The target is the ribonuclease P protein component from Pseudomonadota.

Target sequence: MPGRQGLPRQARLLTGPQFSRVFATRKARSNRFFTIHYAPAEFARLGMAVSRRVSNRAVVRNRIRRQIRESFRHQRTQLKTMDYVVVARPAAAGLTPPELRDALDQLWQRFSVDP

Starting binder: QIRRYSFDEVYQEAKKYEDILSDPQAREAAESMFKLTSGGMSDEEYLYLIELLAYGLADAAAEQ

The two are predicted to dock like this:
Amino acid sequence: MPGRQGLPRQARLLTGPQFSRVFATRKARSNRFFTIHYAPAEFARLGMAVSRRVSNRAVVRNRIRRQIRESFRHQRTQLKTMDYVVVARPAAAGLTPPELRDALDQLWQRFSVDP
Amino acid sequence: QIRRYSFDEVYQEAKKYEDILSDPQAREAAESMFKLTSGGMSDEEYLYLIELLAYGLADAAAEQ
């Protein structure tokens, strides 16, 4: 079935209330390329928002989304149990896949259970 | 930085720019967020978070 190889539904933010709760905490960490909004939760879960402010080209936005998902999947078991919403900033459009991964991993390190 | 507008006024402005916000589920989520942030968020900051909500919901739907 399509989509079975990605993150399980339990690791994804899917609904409006889930996103609203995270944004309403007003807690976030940023670098030049991404902002990660977060809220306490029982599991580490991922949502993402990659708007046309980053790029009008769907190929570029999808490339960024893929890197967000892959970076989270790789780190998932080592992250604090929070709901995370990763927002791409406009500067991310200029990064290669390795540079995107490095930028994301830099931020994920700030949420690691054991630094 | 005091919020000057009702939820209905701010939400109608946001809807002009984001089709996903026409969905009743999106409206309900936005209203919940408005209530949760009523004590310390400007109208401009809230409009930005509504935009992020719209893109987050669109991304979640595309991942189905």

All structures and binding outcomes here come from computation, not experiment.

## Mutant 1: Gly56→Asp

Should Gly56→Asp be adopted, the target is predicted to be held far more weakly. Gly56, in the binder's third helix, grazes the target's Phe19, Met48 and Ala49. The mutant has no reliable docked arrangement, plausibly because a carboxylate is crowded against nonpolar groups. The starting design remains the baseline.

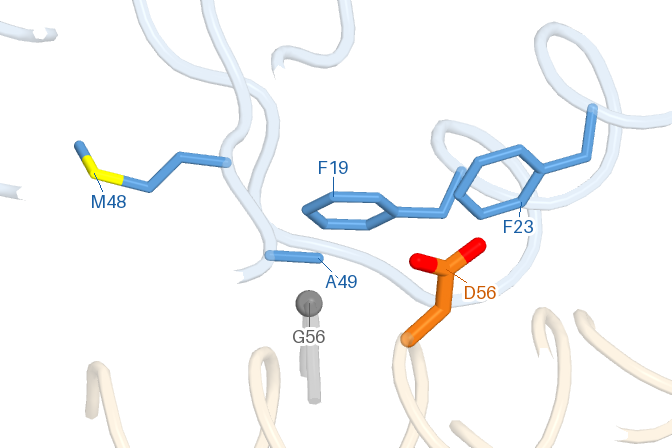
Gly56→Asp, overlaid on the earlier pose, near target Phe19, Met48 and Ala49, with the old residue gray, the new orange and the target blue. Each close-up shows one of several predicted models, with close polar atoms joined by dashes; the description keeps to bonds found in a majority of the models.

## Mutant 2: Gly56→Phe

Gly56→Phe greatly weakens predicted binding. A hydrophobic ring should suit the target's Phe19 and Met48 chemically, yet no credible complex emerges. Together with the aspartate result, this suggests a lack of room where glycine lets the helix approach closely.

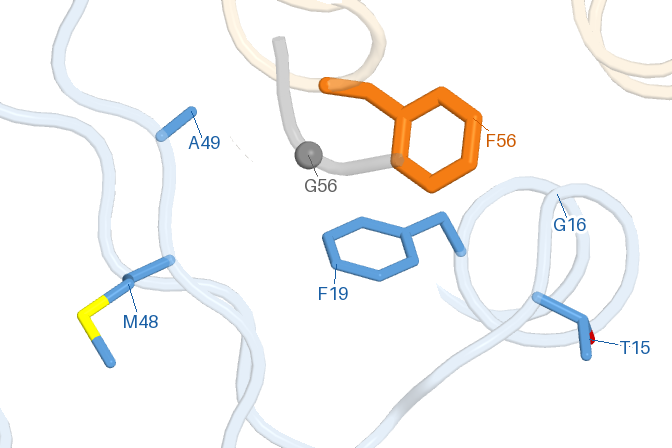
Gly56→Phe near target Phe19, Met48 and Ala49.

## Mutant 3: Asp59→Asn

The Asp59→Asn mutant's engagement with the target likely fades sharply. On the third helix, Asp59 lies against the target's Met48, hydrogen-bonds to its Val50 backbone and forms a salt bridge with its Arg65. Asparagine is similar in shape but neutral, so the lost charge may explain why placement becomes uncertain.

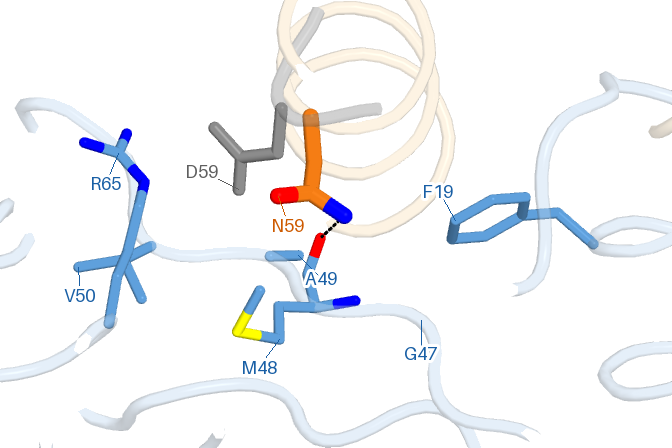
Asp59→Asn near target Met48, Val50 and Arg65.

## Mutant 4: Asp43→Glu

For Asp43→Glu, the model expects binding to rise. The edit lengthens an acidic side chain early in the third helix, and neither version touches the target consistently. Glutamate generally favors helices more than aspartate does, but the contacts do not explain the gain. This mutant becomes the baseline.

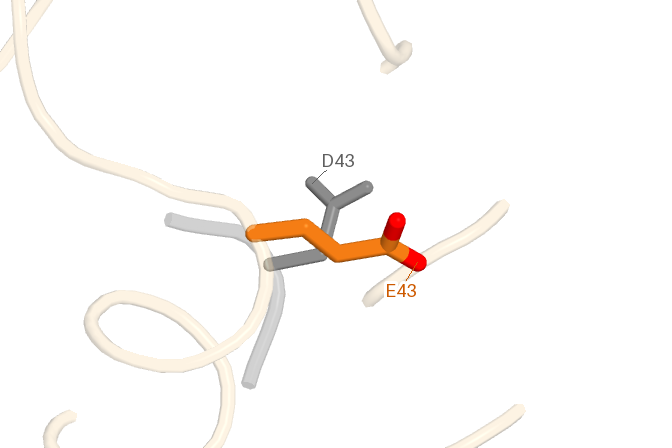
Asp43→Glu, with no target residue close enough to show.

## Mutant 5: Leu57→Lys

For predicted binding, Leu57→Lys is very harmful. Leu57, on the third helix, lightly touches the target's Thr15, Gly16 and Phe19, whereas the lysine mutant finds no dependable pose. A positive charge probably suits neither this uncharged patch nor the arginine-rich target as a whole.

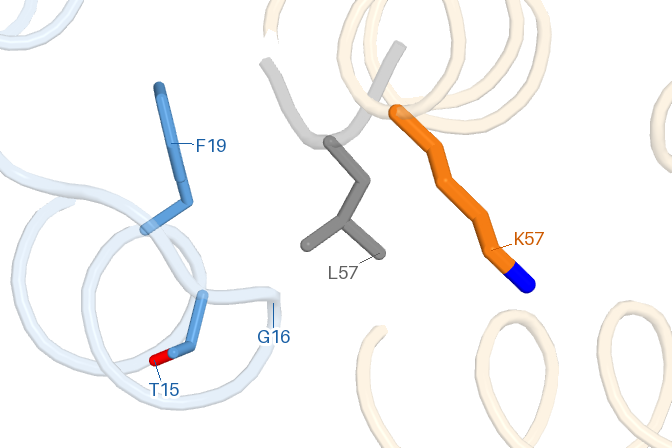
Leu57→Lys beside target Thr15, Gly16 and Phe19.

## Mutant 6: Leu52→Ala

The model says Leu52→Ala greatly strengthens the interface. Leu52, midway along the third helix, rests on the target's Phe23, His37 and Val87. Alanine keeps Phe23 and Val87 but gives up His37, while binder Tyr48 gains a hydrogen bond to His37 and packing against His37 and Val87.

The smaller residue seems to let Tyr48 settle in. That apparently outweighs the loss of the binder's Glu45 salt bridge to target Arg26, its Leu53 contact with Phe19 and its Asp59 hydrogen bond to Val50. Ala52 joins Glu43 in the baseline.

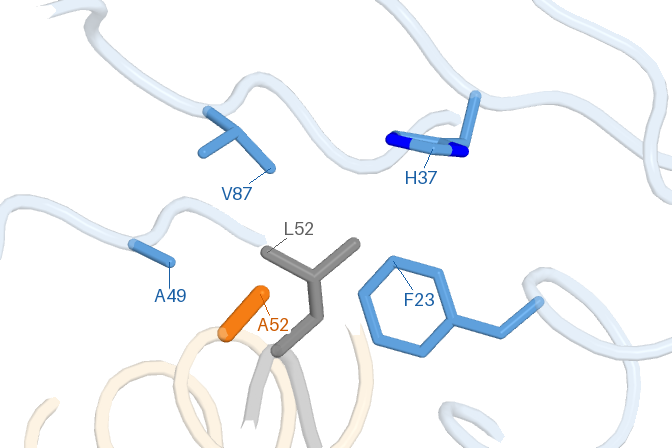
Leu52→Ala among target Phe23, His37 and Val87.

## Mutant 7: Ala52→Phe

Should Ala52→Phe be adopted, the modelled hold on the target will be much weaker. Alanine fits against the target's Phe23 and Val87, but phenylalanine leaves the binder without a convincing placement. Alanine, leucine and phenylalanine fare progressively worse here, consistent with limited space.

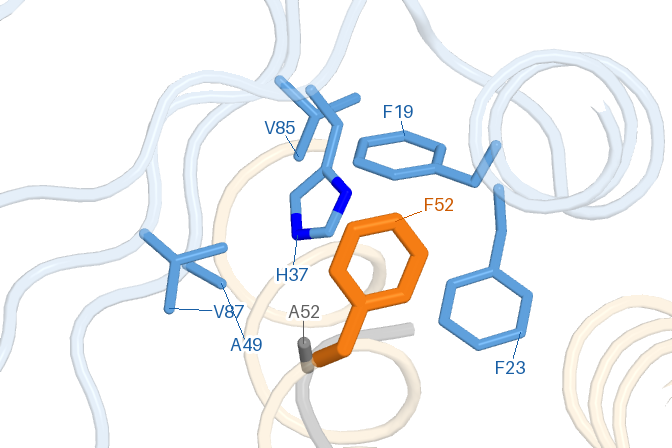
Ala52→Phe near target Phe23, His37 and Val87.

## Mutant 8: Tyr55→His

Tyr55→His substantially weakens computed binding. From the third helix, Tyr55 covers the target's Ala49, Val50 and Ser51 and hydrogen-bonds to its Arg52 backbone. Histidine keeps the packing but not the bond, presumably for lack of reach. Binder Glu51 and Ala52 also lose some packing, and renewed contacts from Glu45 and Leu53 do not compensate.

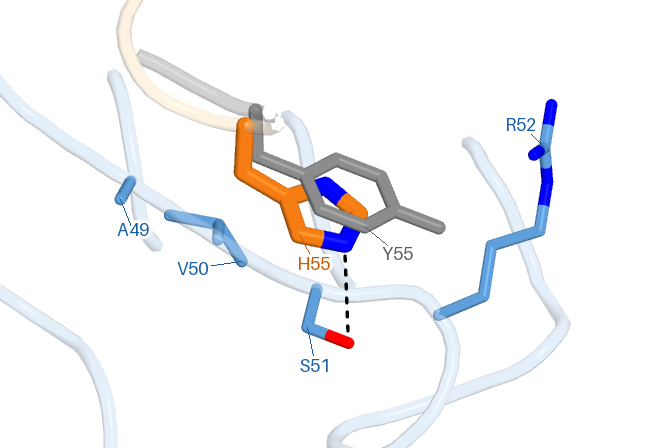
Tyr55→His along target Ala49, Val50, Ser51 and Arg52.

## Mutant 9: Met41→Asp

The Met41→Asp mutant's engagement with the target likely drops steeply. Met41, in the loop before the third helix, leans on the target's Arg26. Aspartate keeps that contact and adds a salt bridge, and binder Glu18 newly pairs with target Arg53. These gains leave the decline unexplained, although methionine may help support the binder's own fold.

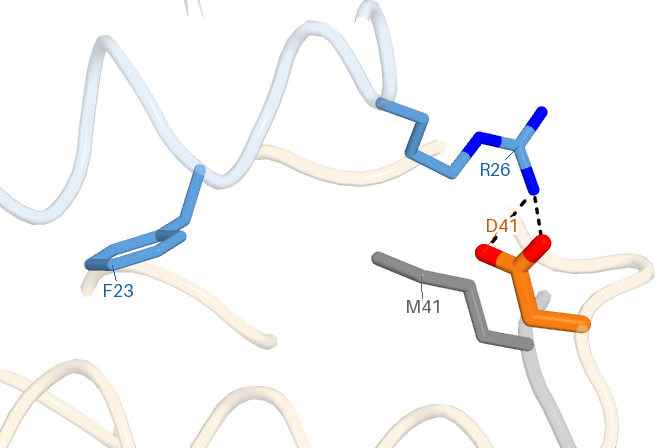
Met41→Asp near target Phe23 and Arg26.

## Mutant 10: Arg27→Lys

For Arg27→Lys, the model expects binding to improve. Neither residue at this second-helix position makes a lasting target contact, but its neighbors change partners. Binder Glu28 and Ser32 now meet the target's Gly16, with Glu28 hydrogen-bonding to its backbone. Binder Ala29 releases target Gly16 and Ser20, and Met33 also leaves Ser20. The benefit appears indirect, and Lys27 is carried into the baseline.

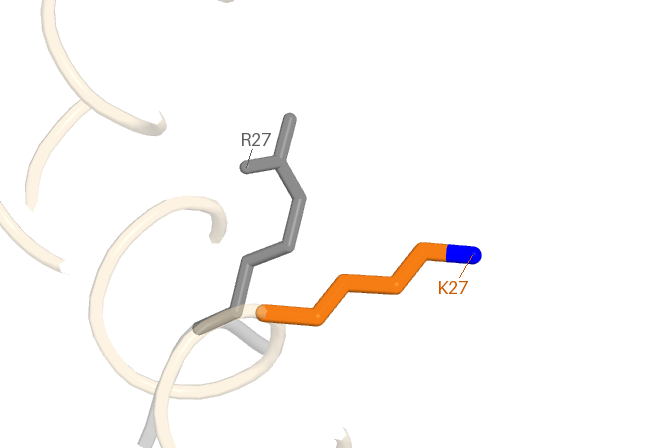
Arg27→Lys, with the old binder overlaid on the new pose and no target residue close enough to show.

## Mutant 11: Tyr55→Glu

For modelled binding, Tyr55→Glu is highly detrimental. Glutamate still touches the target's Ala49 and Ser51 but loses Val50 and the hydrogen bond to the Arg52 backbone. Binder Glu28 and Ser32 also leave target Gly16. Both replacements of Tyr55 forfeit the same backbone bond, suggesting that the long ring and its hydroxyl matter.

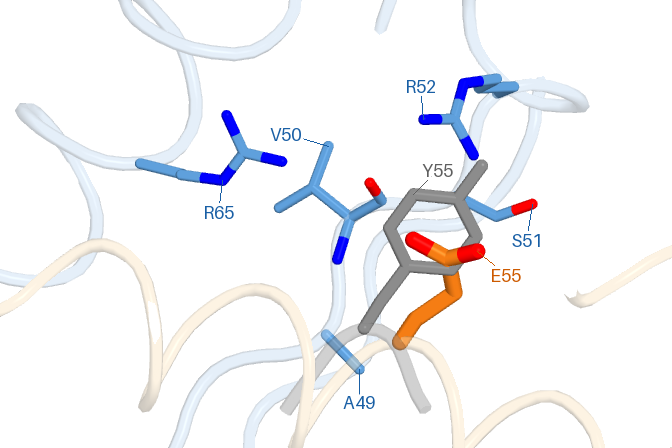
Tyr55→Glu near target Ala49, Val50, Ser51 and Arg52.

## Mutant 12: Asp19→Trp

The model says Asp19→Trp severely weakens the interface. Asp19, in the loop before the binder's second helix, forms a salt bridge with the target's Arg52. Tryptophan makes no persistent contact in its place, and the second helix reverts to its earlier contacts through Ala29 and Met33. The missing charge pair is a plausible cause.

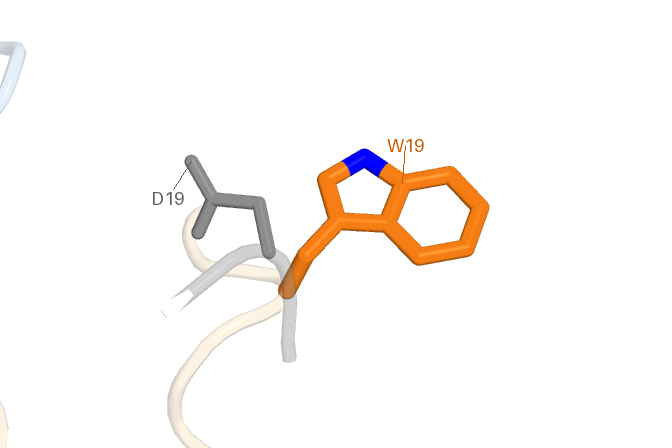
Asp19→Trp, with the old binder overlaid on the new pose and no target residue near enough to draw.

## Mutant 13: Glu63→Gln

Should Glu63→Gln be adopted, the target is expected to be held more weakly. Near the binder's C-terminus, Glu63 lies against the target's Arg12 and Arg69 and forms a salt bridge with the latter. Neutral glutamine only brushes them, which points to charge as the useful feature. The second helix reverts here too, so that shift is not specific to one edit.

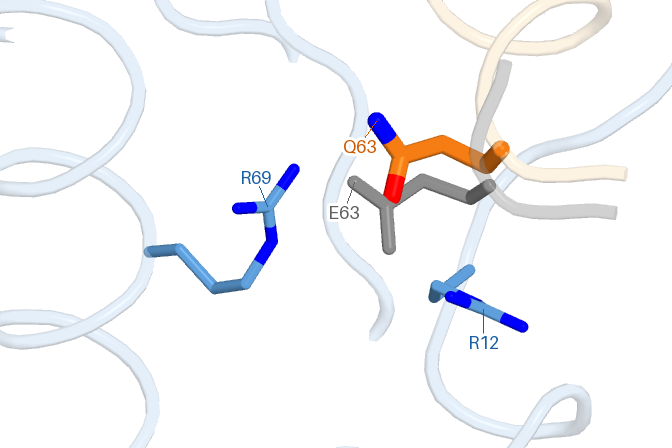
Glu63→Gln beside target Arg12 and Arg69.

## Mutant 14: Tyr48→Trp

Tyr48→Trp sharply reduces predicted binding. Tyr48, on the third helix, hydrogen-bonds to the target's His37 and packs against it and Val87. With tryptophan, no trustworthy complex forms. The larger ring lacks the hydroxyl and may also fit poorly against the target's strands.

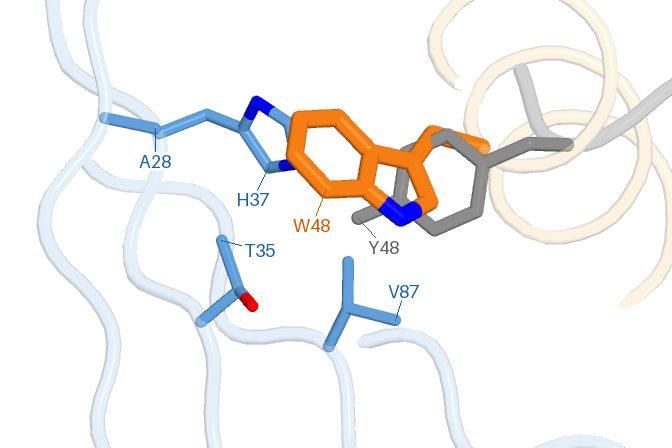
Tyr48→Trp near target His37 and Val87.

## Mutant 15: Gly56→Val

The Gly56→Val mutant's engagement with the target likely falls drastically. Glycine's slight contact with the target's Phe19, Met48 and Ala49 gives way to an unresolved binding mode. Acidic, aromatic and branched aliphatic replacements now share this result, making crowding the simplest inference.

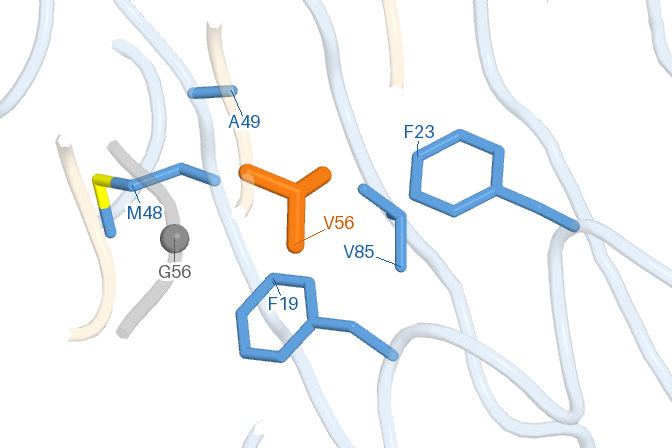
Gly56→Val near target Phe19, Met48 and Ala49.

## Mutant 16: Glu51→Asp

For Glu51→Asp, the model expects binding to fall steeply. Glu51, on the third helix, hydrogen-bonds to the target's Ser51, forms a salt bridge with its Arg53 and packs against both. Aspartate preserves the charge, yet the mutant cannot be placed with confidence. Shorter reach or a less stable helix could be responsible.

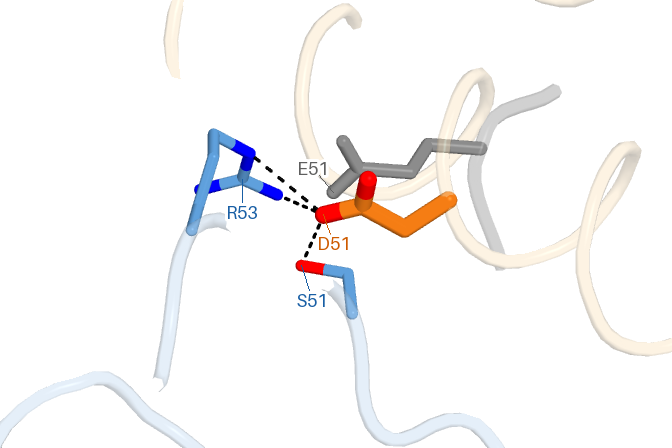
Glu51→Asp beside target Ser51 and Arg53.

## Mutant 17: Asp59→Asn

For predicted binding, Asp59→Asn is harmful on the current baseline too, though less so than in mutant 3. Asp59 now forms salt bridges with the target's Arg65 and Arg69. Asparagine loses these and keeps only the Met48 contact, while binder Glu63 trades its packing on target Arg12 and Arg69 for a backbone hydrogen bond to Arg12. Both tests suggest that the negative charge matters.

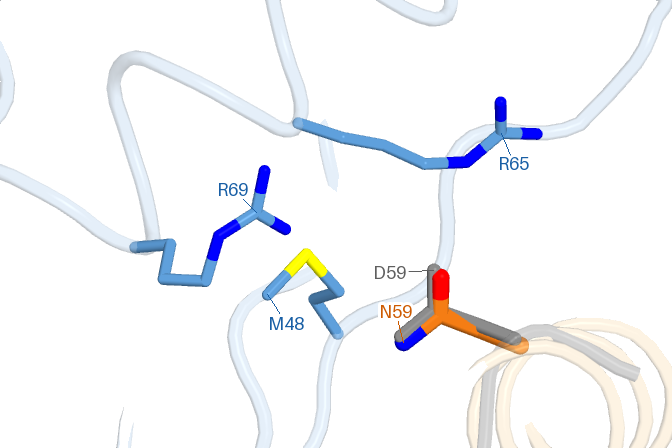
Asp59→Asn near target Met48, Arg65 and Arg69.

## Resulting design

The best design is mutant 10, carrying Arg27→Lys + Asp43→Glu + Leu52→Ala. Its predicted binding is far better than that of the starting design, and its interface is modelled with confidence.

Final binder: QIRRYSFDEVYQEAKKYEDILSDPQAKEAAESMFKLTSGGMSEEEYLYLIEALAYGLADAAAEQ

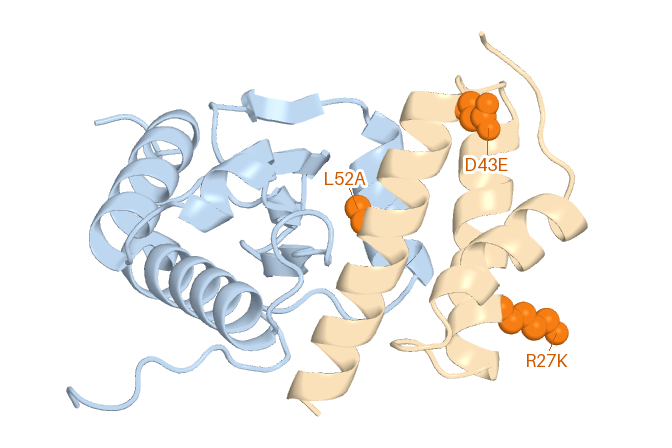
The final complex, with the target pale blue, the binder pale orange and the side chains changed from the start as orange spheres.

## What the target wants

The predictions favor a binder whose third helix lies close against the target, with small residues at its center: glycine at 56 and alanine at 52. Around them, they favor leucine at 57 beside target Phe19, and tyrosines that both pack and hydrogen-bond, at 48 for target His37 and at 55 for the target's Arg52 backbone. Binder Leu36, Leu49 and Leu53 add nonpolar contacts around target Phe19 and Phe23, though they are untested.

The target's arginines call for well-placed acids on the binder: Asp19 for Arg52, Glu51 for Arg53, Asp59 for Arg65 and Arg69, and Glu63 for Arg69. Lys27 and Glu43 are preferred without steady target contacts of their own.

The predictions argue against bulk at binder positions 52 and 56, lysine at 57, replacing either interface tyrosine, neutralizing the paired acids or shortening Glu51. They also favor keeping methionine at 41, where aspartate fares much worse despite adding a salt bridge.